The target is a DUF6129 family protein from Aeromonadaceae.

Target sequence: MAAISENLLVQIAAAVAKNGFDKAGRSTVQQQFPDIKLTYCLLDEMGPKEPFREYDGFSLFLVGNSDHCLSLTNILNEATGVVLAEE

Starting nanobody, numbered sequentially along the chain: QVQLVESGGGLVQAGGSLRLSCAASGSDFDFHYMGWYRQAPGKERELVAAINLFGVRNYADSVKGRFTISRDNAKNTVYLQMNSLKPEDTAVYYCNFRTGGSSDPDEERQDYWGKGTPVTVSS

All structures and binding outcomes here are predictions from a modeled interface, not measurements.

## Positions 54 and 102

The variant F54S+S102L is expected to be a much weaker binder than the starting design, our first incumbent. It yields no reliable pose. The binder's Phe54, in CDR2, rests on the target's Val63, Leu72 and Val83, while its Ser102, in CDR3, only grazes Leu38 and Tyr40. A small, polar serine would cover that hydrophobic patch poorly, though the pair of replacements leaves the cause uncertain.

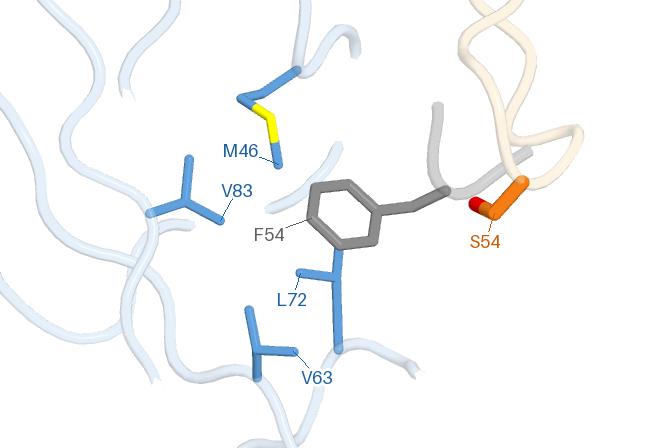
F54S laid onto the earlier pose, with the old side chain gray, the new one orange and target Met46, Val63, Leu72 and Val83 blue. Throughout, dashed lines are the polar contacts of just the one model drawn; the description keeps to bonds found in a majority of the models.

## Aspartate at 103

S103D leaves predicted affinity about level. The binder's Ser103 makes a backbone-to-backbone hydrogen bond with target Leu38, whereas aspartate only brushes Gln30, Lys37 and Leu38. That bond appears dispensable, and the incumbent stays.

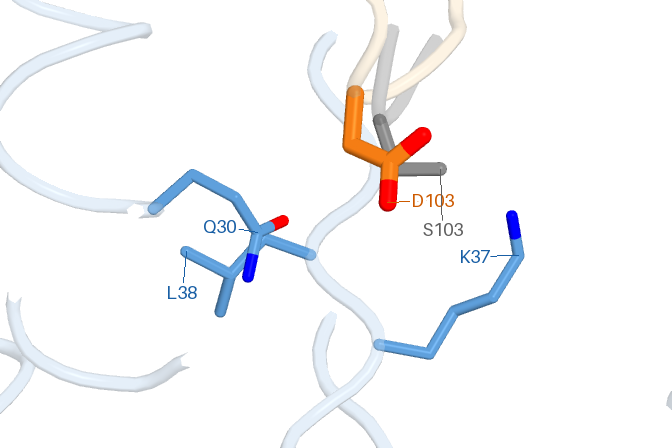
S103D beside target Gln30, Lys37 and Leu38.

## Alanine at 100, phenylalanine at 103

The calculation has no clear preference between G100A+S103F and the incumbent. Like the glycine before it, Ala100 in CDR3 hardly reaches target Tyr40. The binder's Phe103 trades the backbone bond for packing against target Gln30 and Tyr40, and its Arg109 no longer sits near the like charge of target Arg26. These changes bring no net benefit and are not kept.

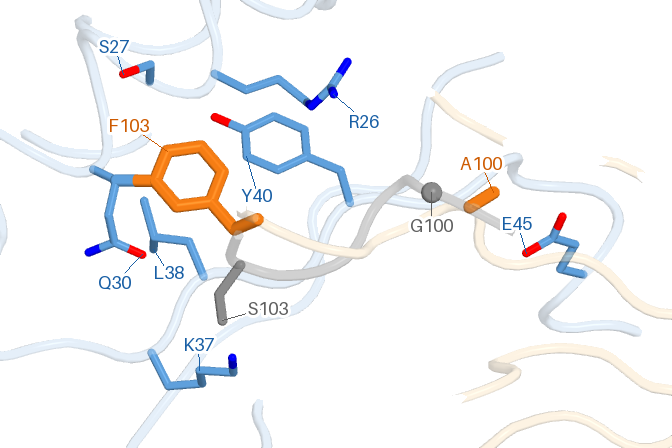
G100A+S103F with target residues including Arg26, Gln30, Leu38 and Tyr40.

## Aspartate at 102

With S102D, predicted binding is essentially unchanged. The aspartate skims target Leu38, Thr39 and Tyr40, much as serine skims Leu38 and Tyr40. Its charge finds no partner, and the incumbent stands.

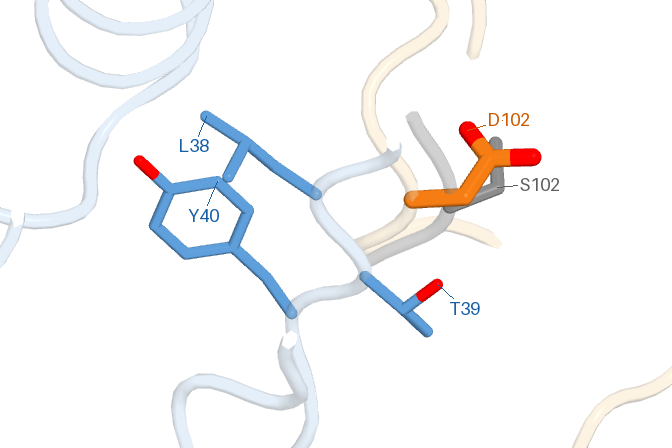
S102D near target Leu38, Thr39 and Tyr40.

## Positions 33 and 100

Y33P+G100L is strongly disfavored by the calculation and gives no dependable pose. In the incumbent, Tyr33 of CDR1 lies against target Glu45, and Gly100 is at the edge of target Tyr40. Proline removes the ring and constrains the backbone, while leucine adds bulk where there was none. Either could be responsible.

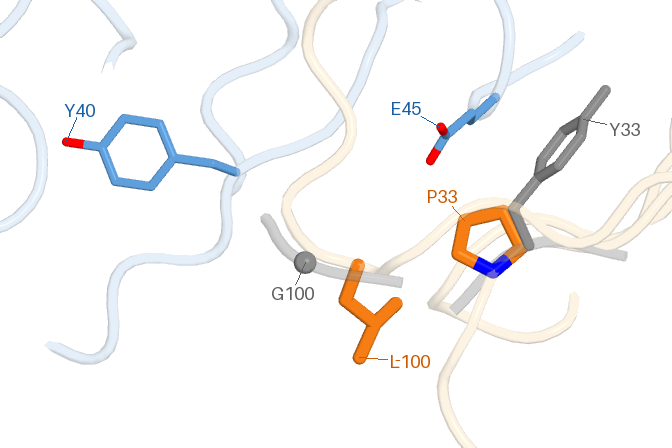
Y33P+G100L laid onto the earlier pose, with target Tyr40 and Glu45.

## Phenylalanine at 32

H32F is predicted to strengthen binding greatly. In CDR1, His32 hydrogen-bonds to target Glu45; phenylalanine instead packs against Cys41, Glu45 and Met46. The sulfur-containing side chains plausibly suit a nonpolar ring better than a polar one.

Other contacts adjust too. The binder's Arg109 leaves target Arg26 and switches its salt bridge from Glu86 to Glu45. Its Phe54 gains contact with target Ser71, and its Arg98 stops packing on Glu45. This variant becomes the incumbent.

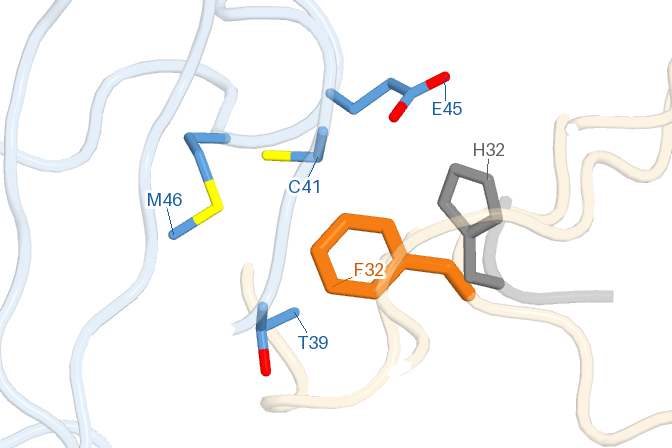
H32F among target Thr39, Cys41, Glu45 and Met46.

## Asparagine at 106

D106N makes no appreciable difference to predicted affinity. Both side chains at this CDR3 position only graze target Lys23, so the negative charge probably contributes little. The incumbent is retained.

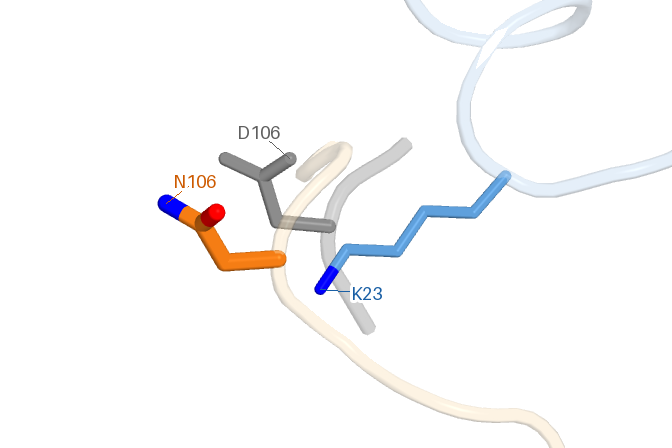
D106N next to target Lys23.

## Valine at 54

Predicted affinity falls sharply with F54V. The incumbent's Phe54 spans target Met46, Val63, Leu70, Ser71, Leu72 and Val83, but valine reaches only Met46 and Leu72.

The pose also shifts. The binder's Asn58 leaves target Gly47 and Pro48, and its Arg98 loses the salt bridge to Asp44. A new hydrogen bond from binder Tyr33 to target Glu45 does not compensate, nor does packing of binder Leu53 on Thr39 and Leu70. Hydrophobicity alone seems insufficient at 54: the side chain must also fill the site.

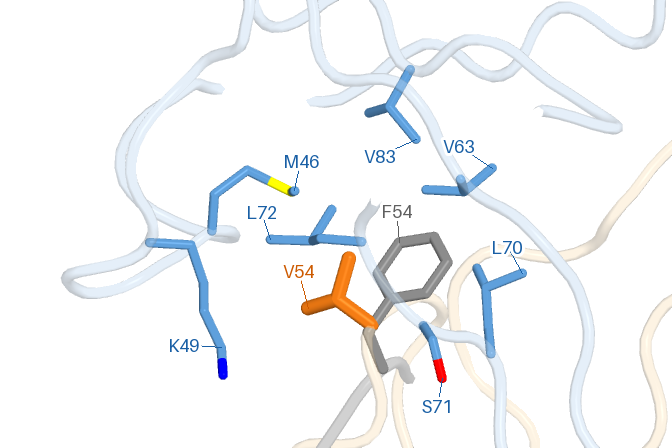
F54V with target residues including Met46, Val63, Leu72 and Val83.

## Methionine at 109

R109M is expected to be a far weaker binder. The CDR3 arginine forms a salt bridge with target Glu45, while methionine makes no lasting contact. The binder's Pro105 also comes off target Ser27, although its Phe32 picks up Thr39. The loop has probably lost an anchor with nothing to replace it.

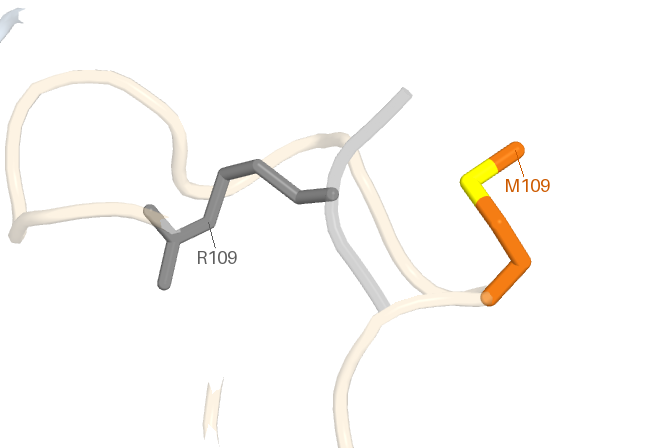
R109M, with the old binder laid onto the new pose and no target residue close enough to draw.

## Valine at 53

The calculation favors L53V, which becomes the incumbent. Neither leucine nor valine at this CDR2 position touches the target consistently, although the binder's Arg98 regains its packing on target Glu45. The contacts do not really explain the gain, which may be an indirect effect on loop shape.

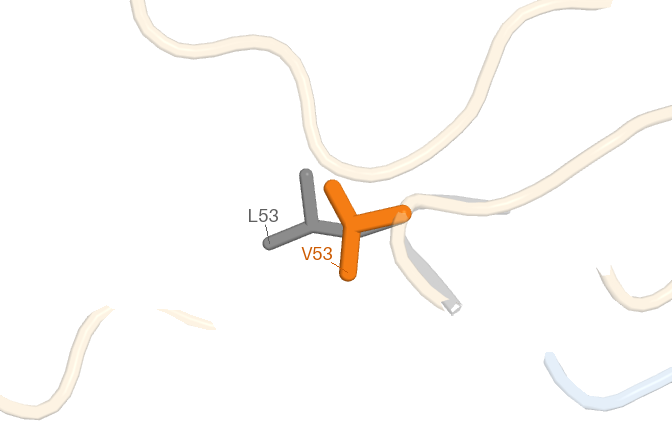
L53V, with no target residue close enough to draw.

## Positions 56 and 58

V56F+N58W is predicted to weaken binding. In CDR2, Phe56 keeps valine's contact with target Lys49 and adds Leu72. The binder's Trp58 keeps asparagine's contacts with target Gly47 and Pro48 and adds Glu45 and Met46. Meanwhile, binder Phe54 loses target Ser71. One or both new rings may disturb its seating, a reminder that touching more of the target need not mean fitting better.

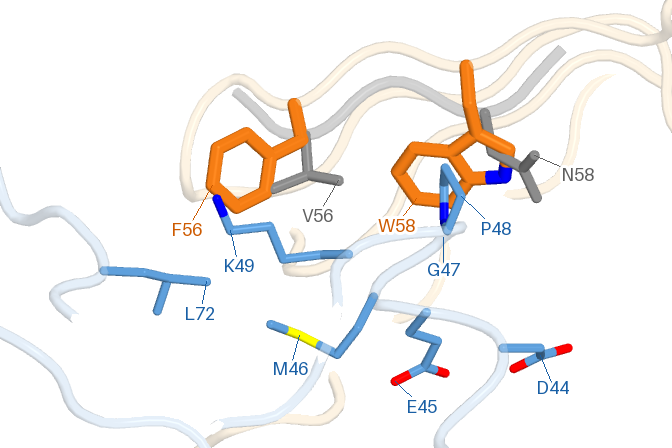
V56F+N58W with target residues including Glu45, Gly47, Pro48, Lys49 and Leu72.

## Positions 32 and 52

For F32L+N52W, predicted affinity drops steeply, and no trustworthy pose emerges. The incumbent's Phe32 packs on target Thr39, Cys41, Glu45 and Met46, and its Asn52, in CDR2, hydrogen-bonds to the backbone of Glu45. Both interactions are altered at once, so this variant cannot separate their roles.

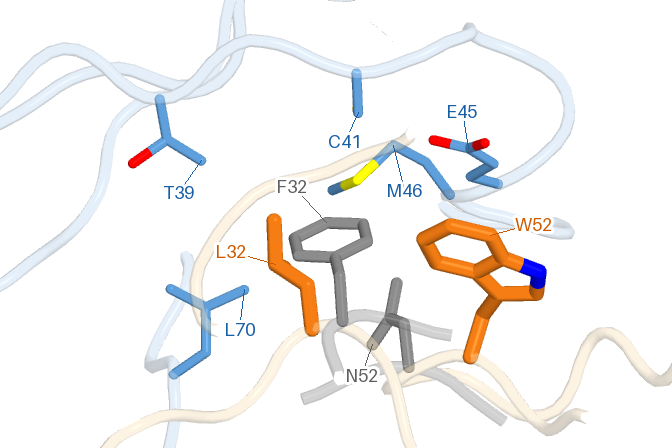
F32L+N52W with target Thr39, Cys41, Glu45, Met46 and Leu70.

## Threonine at 102

S102T is neutral in the calculation. The incumbent's serine has no persistent target contact, and threonine's extra methyl group brings only a glancing approach to target Leu38 and Tyr40. The replacement is not carried forward.

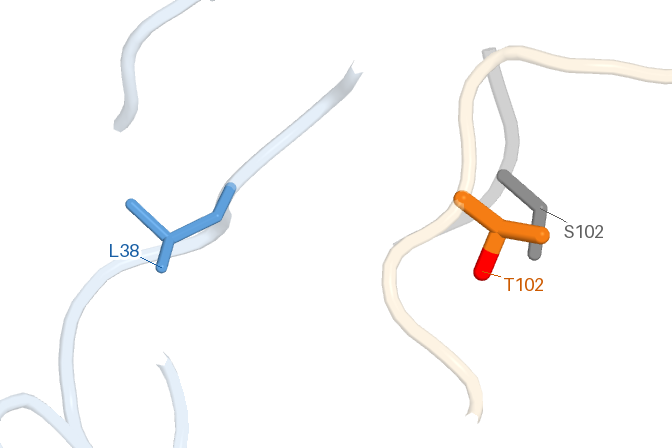
S102T near target Leu38.

## Positions 52 and 103

N52Y+S103D is expected to be a much weaker binder, and its pose is unresolved. Tyrosine replaces the asparagine that bonds to the target's Glu45 backbone, while the binder's Ser103 by now only brushes target Gln30 and Leu38. Because S103D alone was neutral in the starting design, suspicion falls on N52Y.

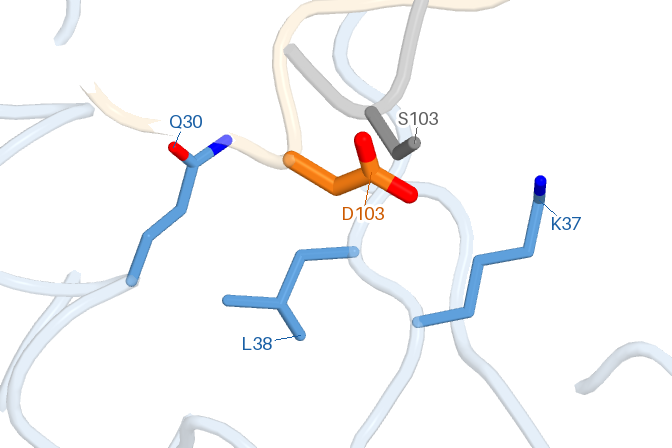
S103D beside target Gln30, Lys37 and Leu38.

## Tryptophan at 52

On its own, N52W is heavily disfavored by the calculation, again without a credible pose. A compact amide can approach the target's Glu45 backbone closely, whereas a bulky ring probably cannot fit there. This replacement is enough to account for the F32L+N52W result, leaving the effect of F32L unknown.

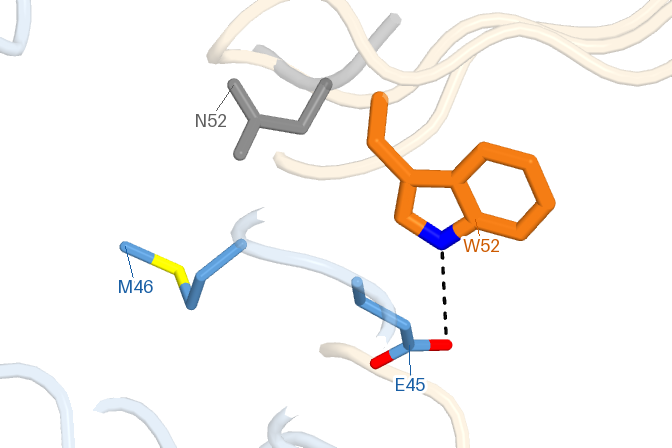
N52W with target Glu45 and Met46.

## Positions 54 and 103

F54W+S103L is predicted to weaken binding severely. The binder's Trp54 keeps target Met46, Val63, Leu72 and Val83 and gains Thr39, but loses Leu70 and Ser71. Binder Phe32 also loses target Met46, and Leu103 gives up serine's faint contacts. The larger ring may unsettle the hydrophobic interface, although a contribution from S103L cannot be excluded.

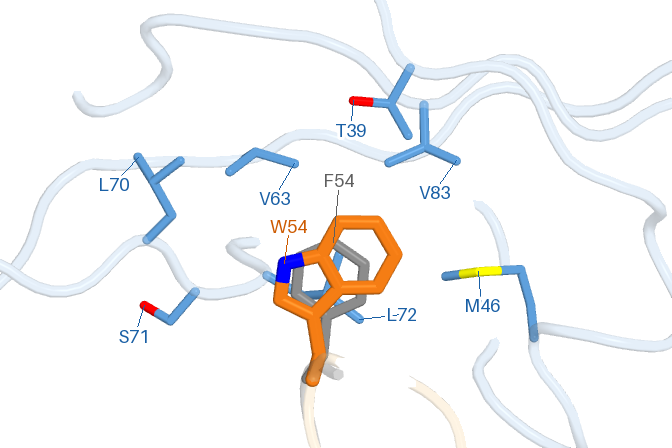
F54W with target residues including Thr39, Met46, Leu70, Ser71 and Leu72.

## Alanine at 100, glycine at 103

Predicted affinity rises with G100A+S103G, and it becomes the incumbent. The binder's Ala100 lightly touches target Thr39 as well as Tyr40. Its Gly103 skims target Arg26, Ser27 and Tyr40 in addition to the Gln30 and Leu38 that serine approached. Such faint contacts explain little. Moving a flexible glycine along CDR3 may help the loop settle, but neither replacement can be credited alone.

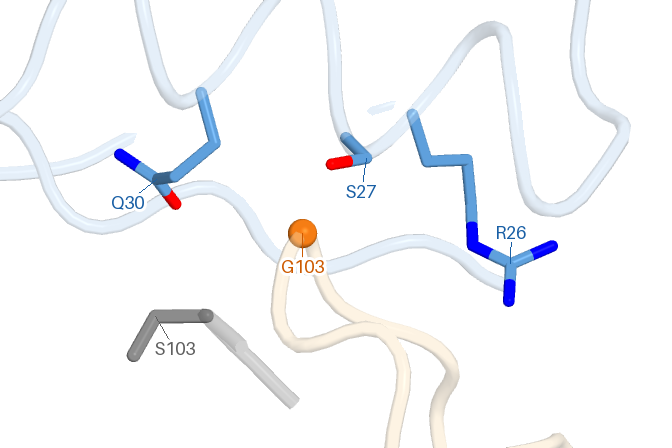
S103G, with the old binder laid onto the new pose, near target Arg26, Ser27 and Gln30.

## Tryptophan at 109

R109W is expected to bind about as well as the incumbent, which stays. Arginine packs on target Leu42 and pairs with Glu45, while tryptophan lies against Phe21, Arg26, Tyr40 and Cys41. Broad aromatic packing can apparently stand in for the salt bridge, whereas methionine offered neither.

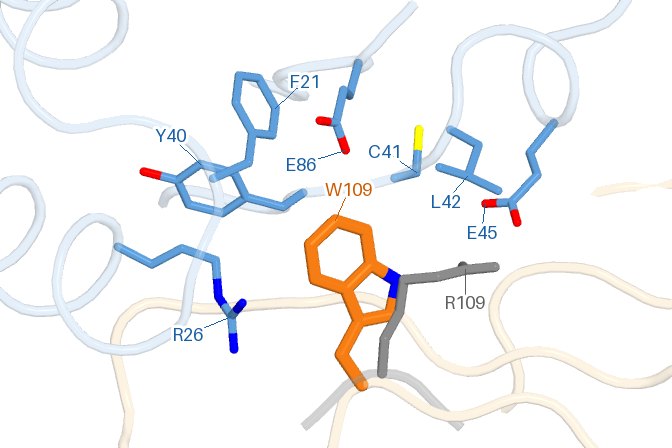
R109W with target residues including Phe21, Arg26, Tyr40, Cys41, Leu42 and Glu45.

## What the target asks of a binder

The best design carries H32F+L53V+G100A+S103G. Its interface is modeled with confidence, and it is expected to be a much stronger binder than the starting nanobody.

Final sequence: QVQLVESGGGLVQAGGSLRLSCAASGSDFDFFYMGWYRQAPGKERELVAAINVFGVRNYADSVKGRFTISRDNAKNTVYLQMNSLKPEDTAVYYCNFRTAGSGDPDEERQDYWGKGTPVTVSS

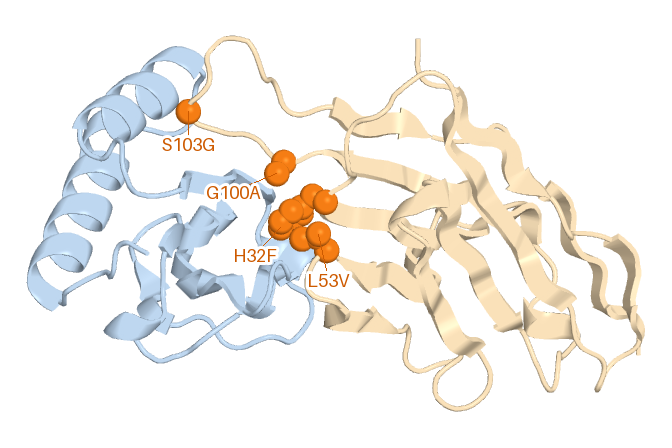
The final complex, with the target pale blue, the binder pale orange and side chains that differ from the start as orange spheres.

The predictions favor phenylalanine at binder position 32, against target Thr39, Cys41, Glu45 and Met46, and at 54, on the hydrophobic patch around target Val63, Leu72 and Val83. They also favor keeping the compact Asn52, which bonds to the target's Glu45 backbone.

Target Glu45 is a hub in the model: binder Tyr33 packs on it, Arg98 forms salt bridges with it and Asp44, and Arg109 pairs with it too. Position 109 appears to need a side chain that engages the target, either arginine or tryptophan.

In CDR3, the binder's Gly101, Ser102 and Pro105 make backbone hydrogen bonds with target Tyr40, Arg26 and Lys23, respectively, and its Glu108 pairs with Arg26. The calculation prefers Ala100 together with Gly103, and valine at 53, while the single replacements at 102 and 106 matter little.

The predictions argue against large rings at 52, a smaller side chain at 54 and methionine at 109. With less certainty about the individual replacements, they also disfavor tryptophan at 54, aromatic bulk at 56 and 58 together, and proline at 33 combined with leucine at 100.